Designing a minibinder for a transposase IS200-like domain-containing protein

A phenylalanine on a strand of the target, a transposase IS200-like domain-containing protein, marks this site: both a helix and a strand of the starting 92-residue minibinder rest against its ring. All structures and outcomes here are computed predictions, untested by experiment.

Target sequence: MGVTLRTNANIAFQCAYHVVWCPKYRRKVIGGRMERRLKEIIVEVIEEKGAWLIEMETMPDHVHLLVEVDPQYGVHKLVKAIKGRSSRLLREEFPWLRSRLPSLWTNSYFVATVGGAPLSVIKRYVETQKDR

Starting binder sequence: QNLIKKFLKKAMKLFMKKVDKEEEEEENDGDDEEEEEEEEEEEEEEEEEAIKALQKIVNKYKKKLQKYLFKHGHEHEHEPFYIDAEFVFDNQ

In silico complex, binder last:
């Protein structure tokens, strides 16, 4: 459990990022064994980059992460690493992704940052998303 | 708590709407040479409008959450609060 509270010079709090992105055309391709592999790849990249996964939800047409990331590294580098590696590996392991889609992911993603609030409030929101 | 959920839902709906619009345009195989020049300018304008719409949502909920936290005694002068969101596109 990564419980180290990170403090920068201007702000003393933990910062969590909500990240959402979609398969190309928002196709419902995330499921079954592909979904399991995607989750494994996400965890692997997060651990390799020294980030902390708080919550993860995969739906057939999008991915939702709640992650803590070192501000010096940055959430954008983490997301690009996840999208890049997952696209490469999943398209190799599941050839039907290559025949169905010109690329696995869209060019875009959504990031939201809510800081300063107690972590319990933020965790409860993500837990509510899991019930779907 | 409820405001954070509403913020994320609205911002996510805007994102999904933008993604659907992008994918719809890519699936349409219209005659594009003249349209590409005009669509490039429109695409930049639409991206700016989506960014502005997201910023309006962020600012609106930033004010609402500050008011909620203050009203319910959750203000701490040494624990600053912020809320932000962005759409990232184009691999710059």
């Amino acid at each position: 459990m990564g419980v180290t509270l990170r403090t920068n010079a201007n702000i003393a709090f933990q910062c969590a990022y909500h990240v959402v992105w979609c398969p190309k055309y928002r196709r419902k391709v995330i499921g079954g064994r592909m979904e399991r592999r995607l989750k494994e790849i996400i965890v692997e990249v997060i651990e390799e980059k020294g980030a902390w996964l708080i919550e993860m939800e995969t739906m057939p047409d999008h991915v939702h992460l709640l992650v803590e990331v070192d501000p010096q590294y940055g959430v954008h580098k983490l997301v690009k690493a996840i999208k890049g590696r997952s696209s490469r590996l999943l398209r190799e392991e599941f050839p039907w992704l290559r025949s169905r889609l010109p690329s696995l992911w869209t060019n875009s993603y959504f990031v939201a940052t809510v800081g300063g609030a107690p972590l319990s409030v933020i965790k409860r929101y993500v837990e509510t998303q899991k019930d779907r | 708590q409820n405001l954070i959920k509403k913020f994320l839902k609205k911002a996510m709906k805007l994102f999904m709407k933008k993604v659907d619009k992008e994918e719809e345009e890519e699936e349409n195989d219209g005659d594009d040479e003249e349209e590409e020049e005009e669509e490039e300018e429109e695409e930049e304008e639409e991206e700016e409008e989506a960014i502005k719409a997201l910023q309006k949502i962020v600012n609106k909920y930033k004010k609402k959450l500050q008011k909620y936290l203050f009203k319910h005694g959750h203000e701490h002068e040494h624990e600053p609060f912020y809320i932000d969101a962005e759409f990232v596109f184009d691999n710059q």

That phenylalanine is target F110. The binder's first helix runs past it toward target K24, Y25 and R26, while the binder's strand pairs with the target backbone between Y109 and G115. Mutations are always in the binder, and each trial starts from, and is compared with, the best design so far.

Trial 1. Problem: What does M12I/M16F do in the first helix? Solution: It gives a better predicted binder and is carried forward. I12 keeps methionine's contact with target V20 and adds F110, while F16 retains target C22, R26 and H62 and adds V20. Less flexible hydrophobic side chains may fit this surface better, though neither mutation is tested alone.

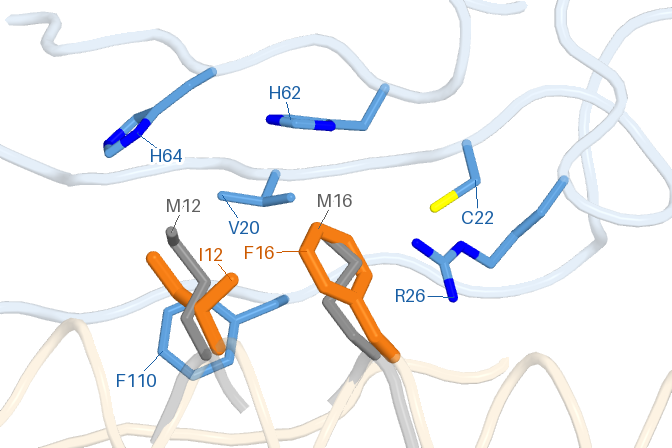
M12I/M16F near target V20, C22, R26, H62 and F110, with old side chains gray, new ones orange and target residues blue. Only one of the repeated predictions is pictured each time, with dashes for its possible hydrogen bonds; some don't hold up in repeat predictions, and the text doesn't count them.

Trial 2. Problem: How does N2S/D90E, near the binder's two ends, fare? Solution: Predicted affinity is about the same, and the pair is dropped. Position 2 has no lasting target contact either way. The longer E90 keeps the backbone hydrogen bond to target N107, touches Y109 and forms a salt bridge with K83, without evident net benefit.

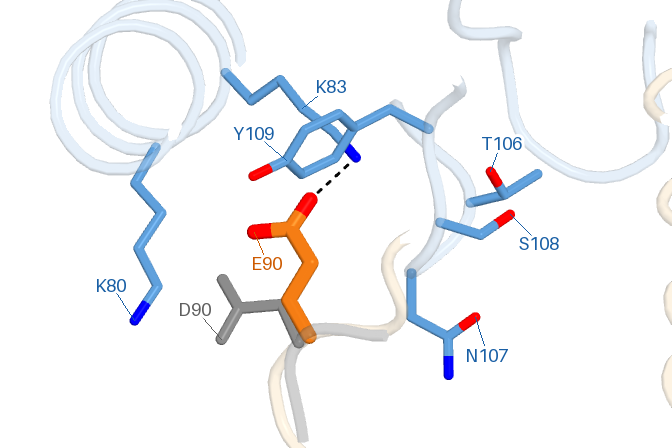
D90E near target K83, N107 and Y109.

Trial 3. Problem: What follows from L8Y/F15L in the first helix? Solution: The pair is computed to be strongly unfavorable, leaving no reliable binding pose. Binder L8 lay against target H18, and F15 against target V20, S108, Y109 and F110. Tyrosine may crowd the first spot, or leucine may underfill the second.

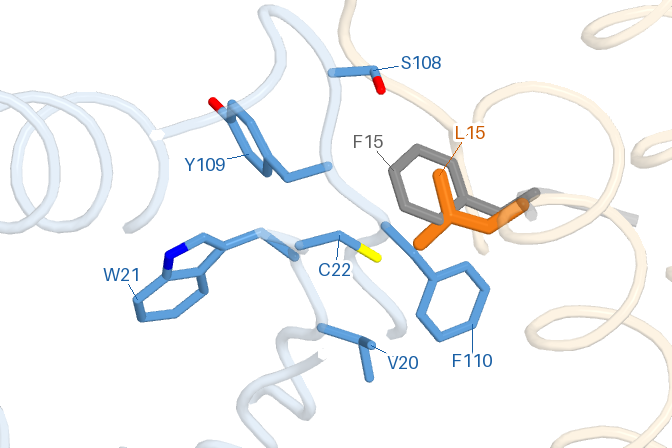
F15L near target V20, S108, Y109 and F110.

Trial 4. Problem: What about E23R/F87E, in the first helix and the strand? Solution: Predicted affinity is far lower, and the binder cannot be placed with confidence. Arginine replaces a salt bridge to target K24 with a like charge, and glutamate puts a charge where a ring met target F110. Either could be responsible.

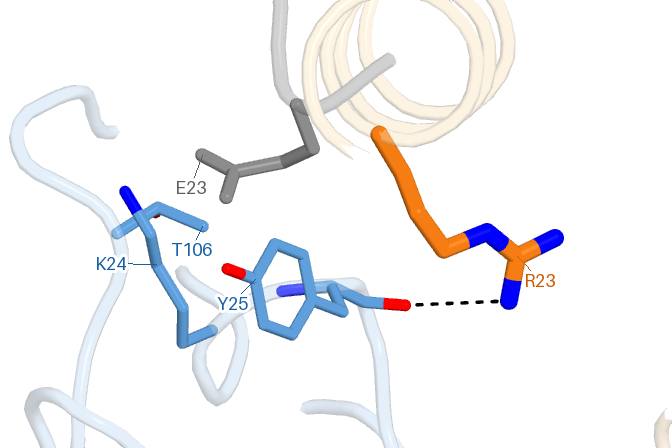
E23R near target K24, Y25 and T106.

Trial 5. Problem: How does D20E/E79L/V88D fare across helix, loop and strand? Solution: It is a much poorer predicted binder, with no dependable pose. Binder D20 formed a salt bridge with target R26, E79 had no stable contact, and V88 lay on target Y109. Aspartate favors strands less than valine does, so it may disrupt the pairing.

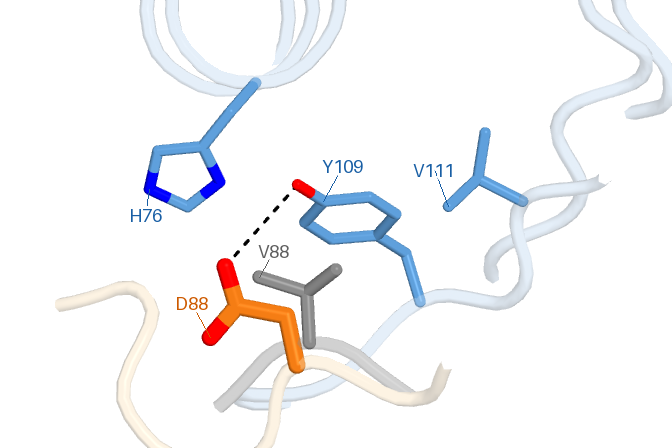
V88D near target H76, Y109 and V111.

Trial 6. Problem: What is the effect of F15K/E22K/D90N? Solution: Predicted affinity is lower. The binder shifts, its I4, L8 and A11 lose their target contacts, and its E46, A50 and L54 engage instead. Neither new lysine holds a contact, and N90 only grazes the target. Losing the F15 ring plausibly unseats the helix.

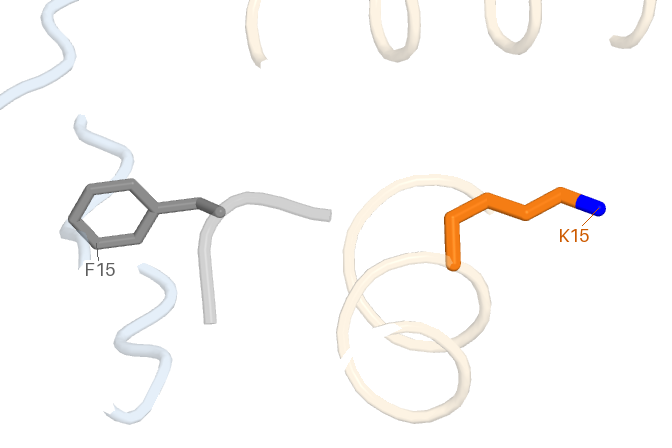
F15K, with the old binder laid onto the new pose and no target residue close enough to draw.

Trial 7. Problem: What does I83Y/F87Y do to the strand? Solution: It is computed to be highly unfavorable, and no trustworthy pose emerges. Binder I83 only brushed target T113 and V114, while F87 rested on target F110. There may be too little room for a ring at 83 or a hydroxyl at 87.

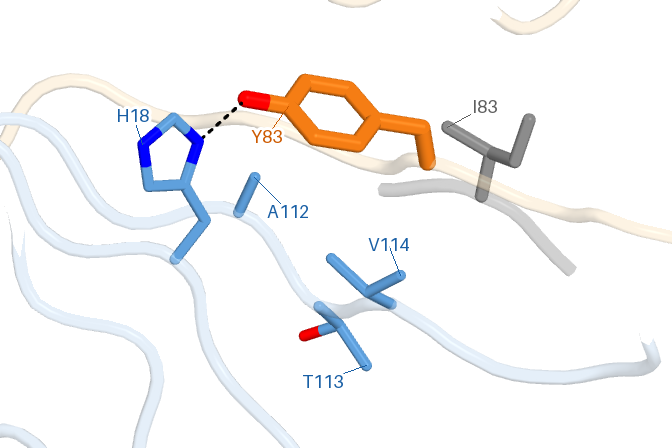
I83Y near target A112, T113 and V114.

Trial 8. Problem: How does K18F/E27L/N91H compare? Solution: Predicted affinity is higher, and all three mutations are kept. Positions 18 and 91 make no sustained target contact, before or after. Leucine at 27 touches target Y25 as glutamate did, and may suit that ring better. Binder E86 also gains a hydrogen bond to target H76, but the contacts do not single out a cause.

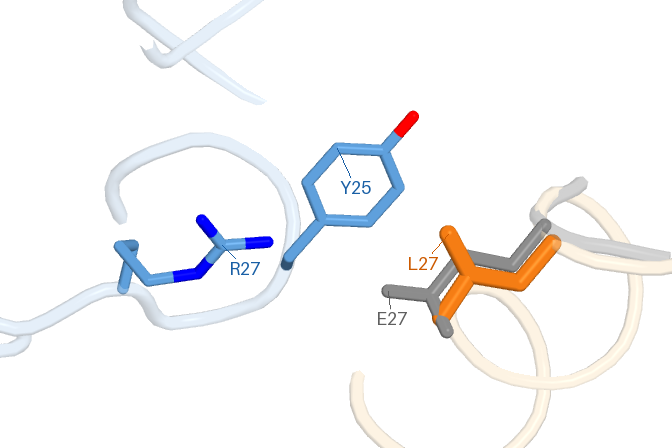
E27L near target Y25 and R27.

Trial 9. Problem: What comes of E23A/D90E, in the first helix and just past the strand? Solution: This is a better predicted binder and becomes the best design so far. A23 keeps the contact with target Y25, and E90 again reaches target K83 and Y109. D90E brought no gain in trial 2, so helix-favoring alanine or the changed background may matter.

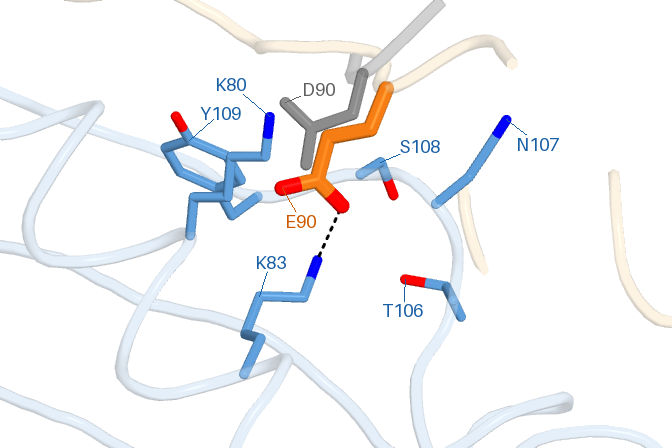
D90E near target K83, N107 and Y109.

Trial 10. Problem: How does the strand respond to D84A/F89Y? Solution: Predicted affinity is much lower. A84 retains the backbone hydrogen bond to target T113, but Y89 touches target N107 where phenylalanine touched S108, and binder E86 loses target H76. The added hydroxyl may disturb the strand's seating, although D84A could contribute.

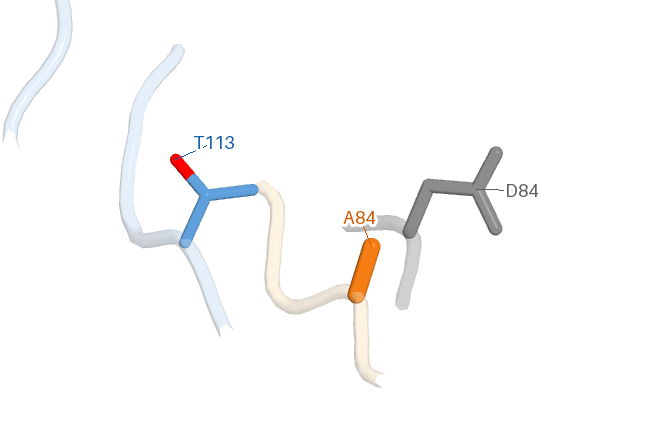
D84A near target T113.

Trial 11. Problem: What happens with F81Y/F87L/F89E, in and just before the strand? Solution: The result is a far poorer predicted binder, without a credible pose. The original rings met target G116 and A117 (from 81), F110 (from 87) and S108 (from 89). Lost aromatic packing is a plausible cause, but no one mutation can be blamed.

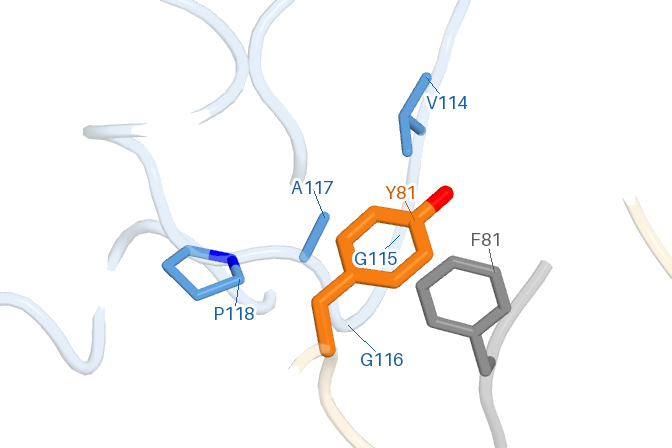
F81Y near target G116 and A117, with the variant laid onto the earlier design's pose.

Trial 12. Problem: What does F15Y/H76E/E77A do in the binder's first helix and loop? Solution: The set is computed to be roughly neutral and is not kept. Y15 preserves phenylalanine's contacts, adds target C22 and hydrogen-bonds to target S108. Binder positions 76 and 77 have no persistent contact. The new bonding may only repay the cost of taking the hydroxyl out of water.

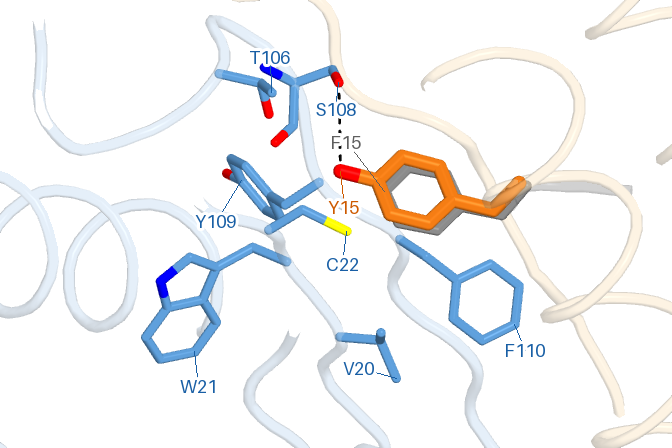
F15Y near target V20, C22, S108 and F110.

Trial 13. Problem: And F15Y/D84R, in the first helix and the strand? Solution: Predicted affinity is essentially unchanged, so the best design so far stands. Y15 again bonds to target S108, and R84 keeps the backbone hydrogen bond to target T113. That bond needs no particular side chain, which may explain why reversing the charge is tolerated.

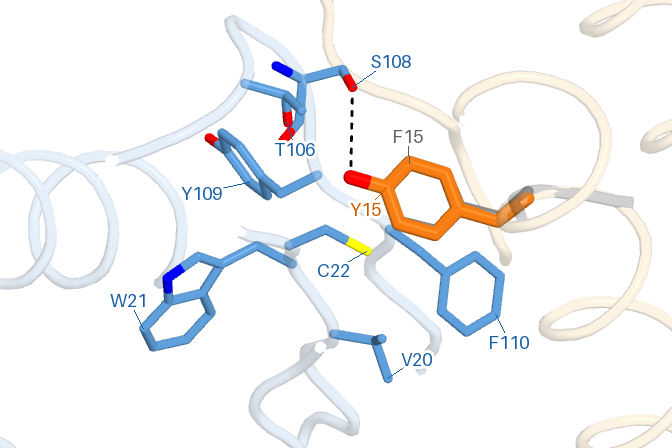
F15Y near target W21, S108, Y109 and F110.

Trial 14. Problem: How does I4W/F81N, in the first helix and the loop, fare? Solution: It is computed to be very unfavorable, and the binder's placement becomes uncertain. Binder I4 touched target V114, and F81 covered target G116 and A117. Tryptophan may be too bulky, or asparagine too small and polar.

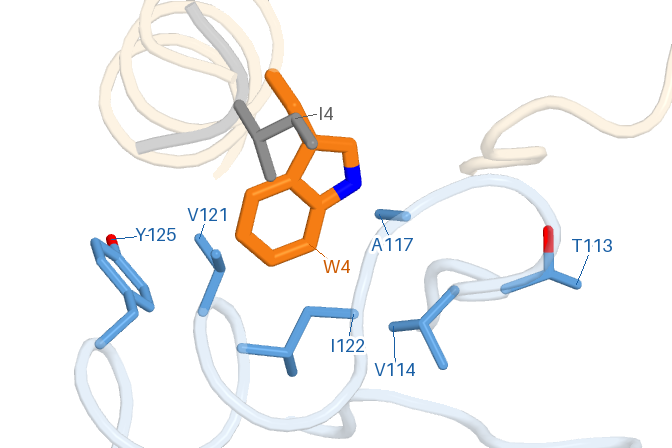
I4W near target V114, A117 and Y125.

Trial 15. Problem: What does I4V/F16S/V19D do to the first helix? Solution: Predicted affinity is far lower, with no convincing pose. Valine shortens the side chain that met target V114. Serine and aspartate replace hydrophobic groups that both lay on target C22 and R26, probably stripping away useful packing.

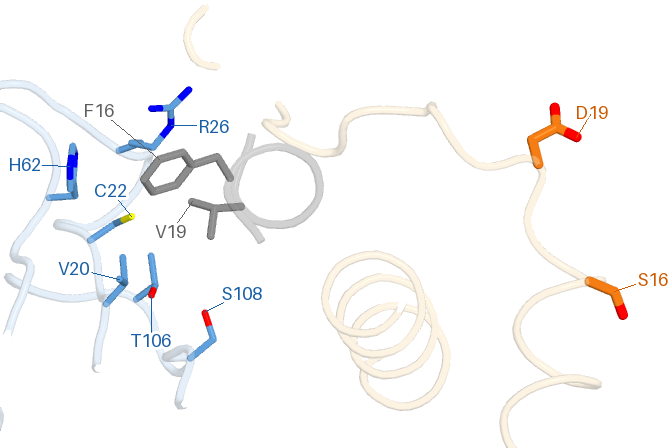
F16S/V19D near target V20, C22, R26 and H62, with the variant laid onto the earlier design's pose.

Trial 16. Problem: What is the effect of Q1E/K10E/E79S? Solution: The variant is a poorer predicted binder. Binder positions 1 and 10 have no regular target contact, and 79 loses only a glancing one with target F13. The contacts do not explain this result.

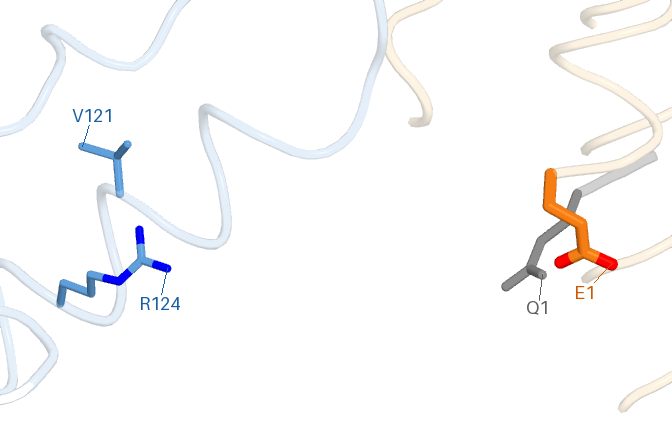
Q1E near target V121 and R124.

Trial 17. Problem: How does F16V/D20N/E86Q, in the first helix and the strand, compare? Solution: Predicted affinity is much lower. V16 keeps target R26 but loses V20, C22 and H62. N20 trades the salt bridge with target R26 for a hydrogen bond, while Q86 still bonds to target H76. The helix mutations therefore seem the likelier causes.

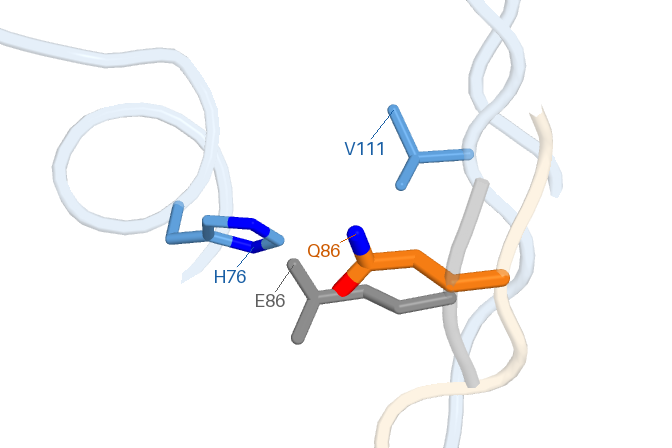
E86Q near target H76 and V111.

Trial 18. Problem: What follows from N2S/Y68W/D84R? Solution: It is an equally good predicted binder, or nearly so, and is not kept. Binder positions 2 and 68, the latter in the second helix, make no lasting target contact. R84 preserves the backbone bond to target T113, and binder P80 newly touches target P118 without evident benefit.

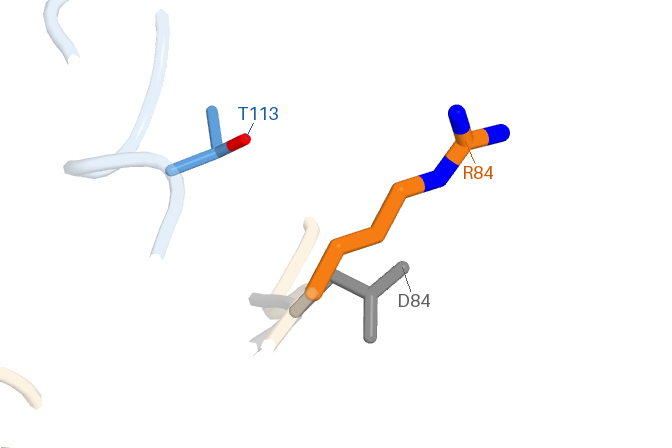
D84R near target T113.

The best design overall comes from trial 9 and carries M12I/M16F/K18F/E23A/E27L/D90E/N91H. It is a far better predicted binder than the start, and its interface is modelled with confidence.

Final binder sequence: QNLIKKFLKKAIKLFFKFVDKEAEEELNDGDDEEEEEEEEEEEEEEEEEAIKALQKIVNKYKKKLQKYLFKHGHEHEHEPFYIDAEFVFEHQ

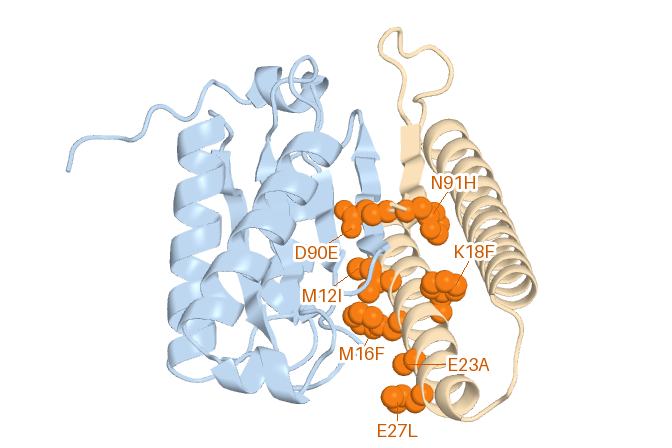
The whole final complex, with the target pale blue, the binder pale orange and side chains that differ from the start as orange spheres.

The predictions favor a hydrophobic helix face over target V20, C22 and F110: isoleucine at binder position 12, phenylalanine or tyrosine at 15, phenylalanine at 16 and valine at 19. Binder I4 meets target V114, D20 and E26 pair with target R26 and K24, and A23 and L27 lie against target Y25.

They also favor an intact strand, bonded through the backbone at binder positions 82, 84, 86 and 88, with phenylalanines at 81, 87 and 89 and valine at 88. Binder E86 and E90 reach target H76 and K83, and position 84 accepts aspartate or arginine.

Since mutations came in groups, the cautions are inferences. The predictions argue against losing the rings at binder positions 15 and 16, adding bulk at 4, 8 or 83, and placing charges at 19 or 87 to 89. Even tyrosine at 81, 87 or 89 appears only in much poorer predicted binders.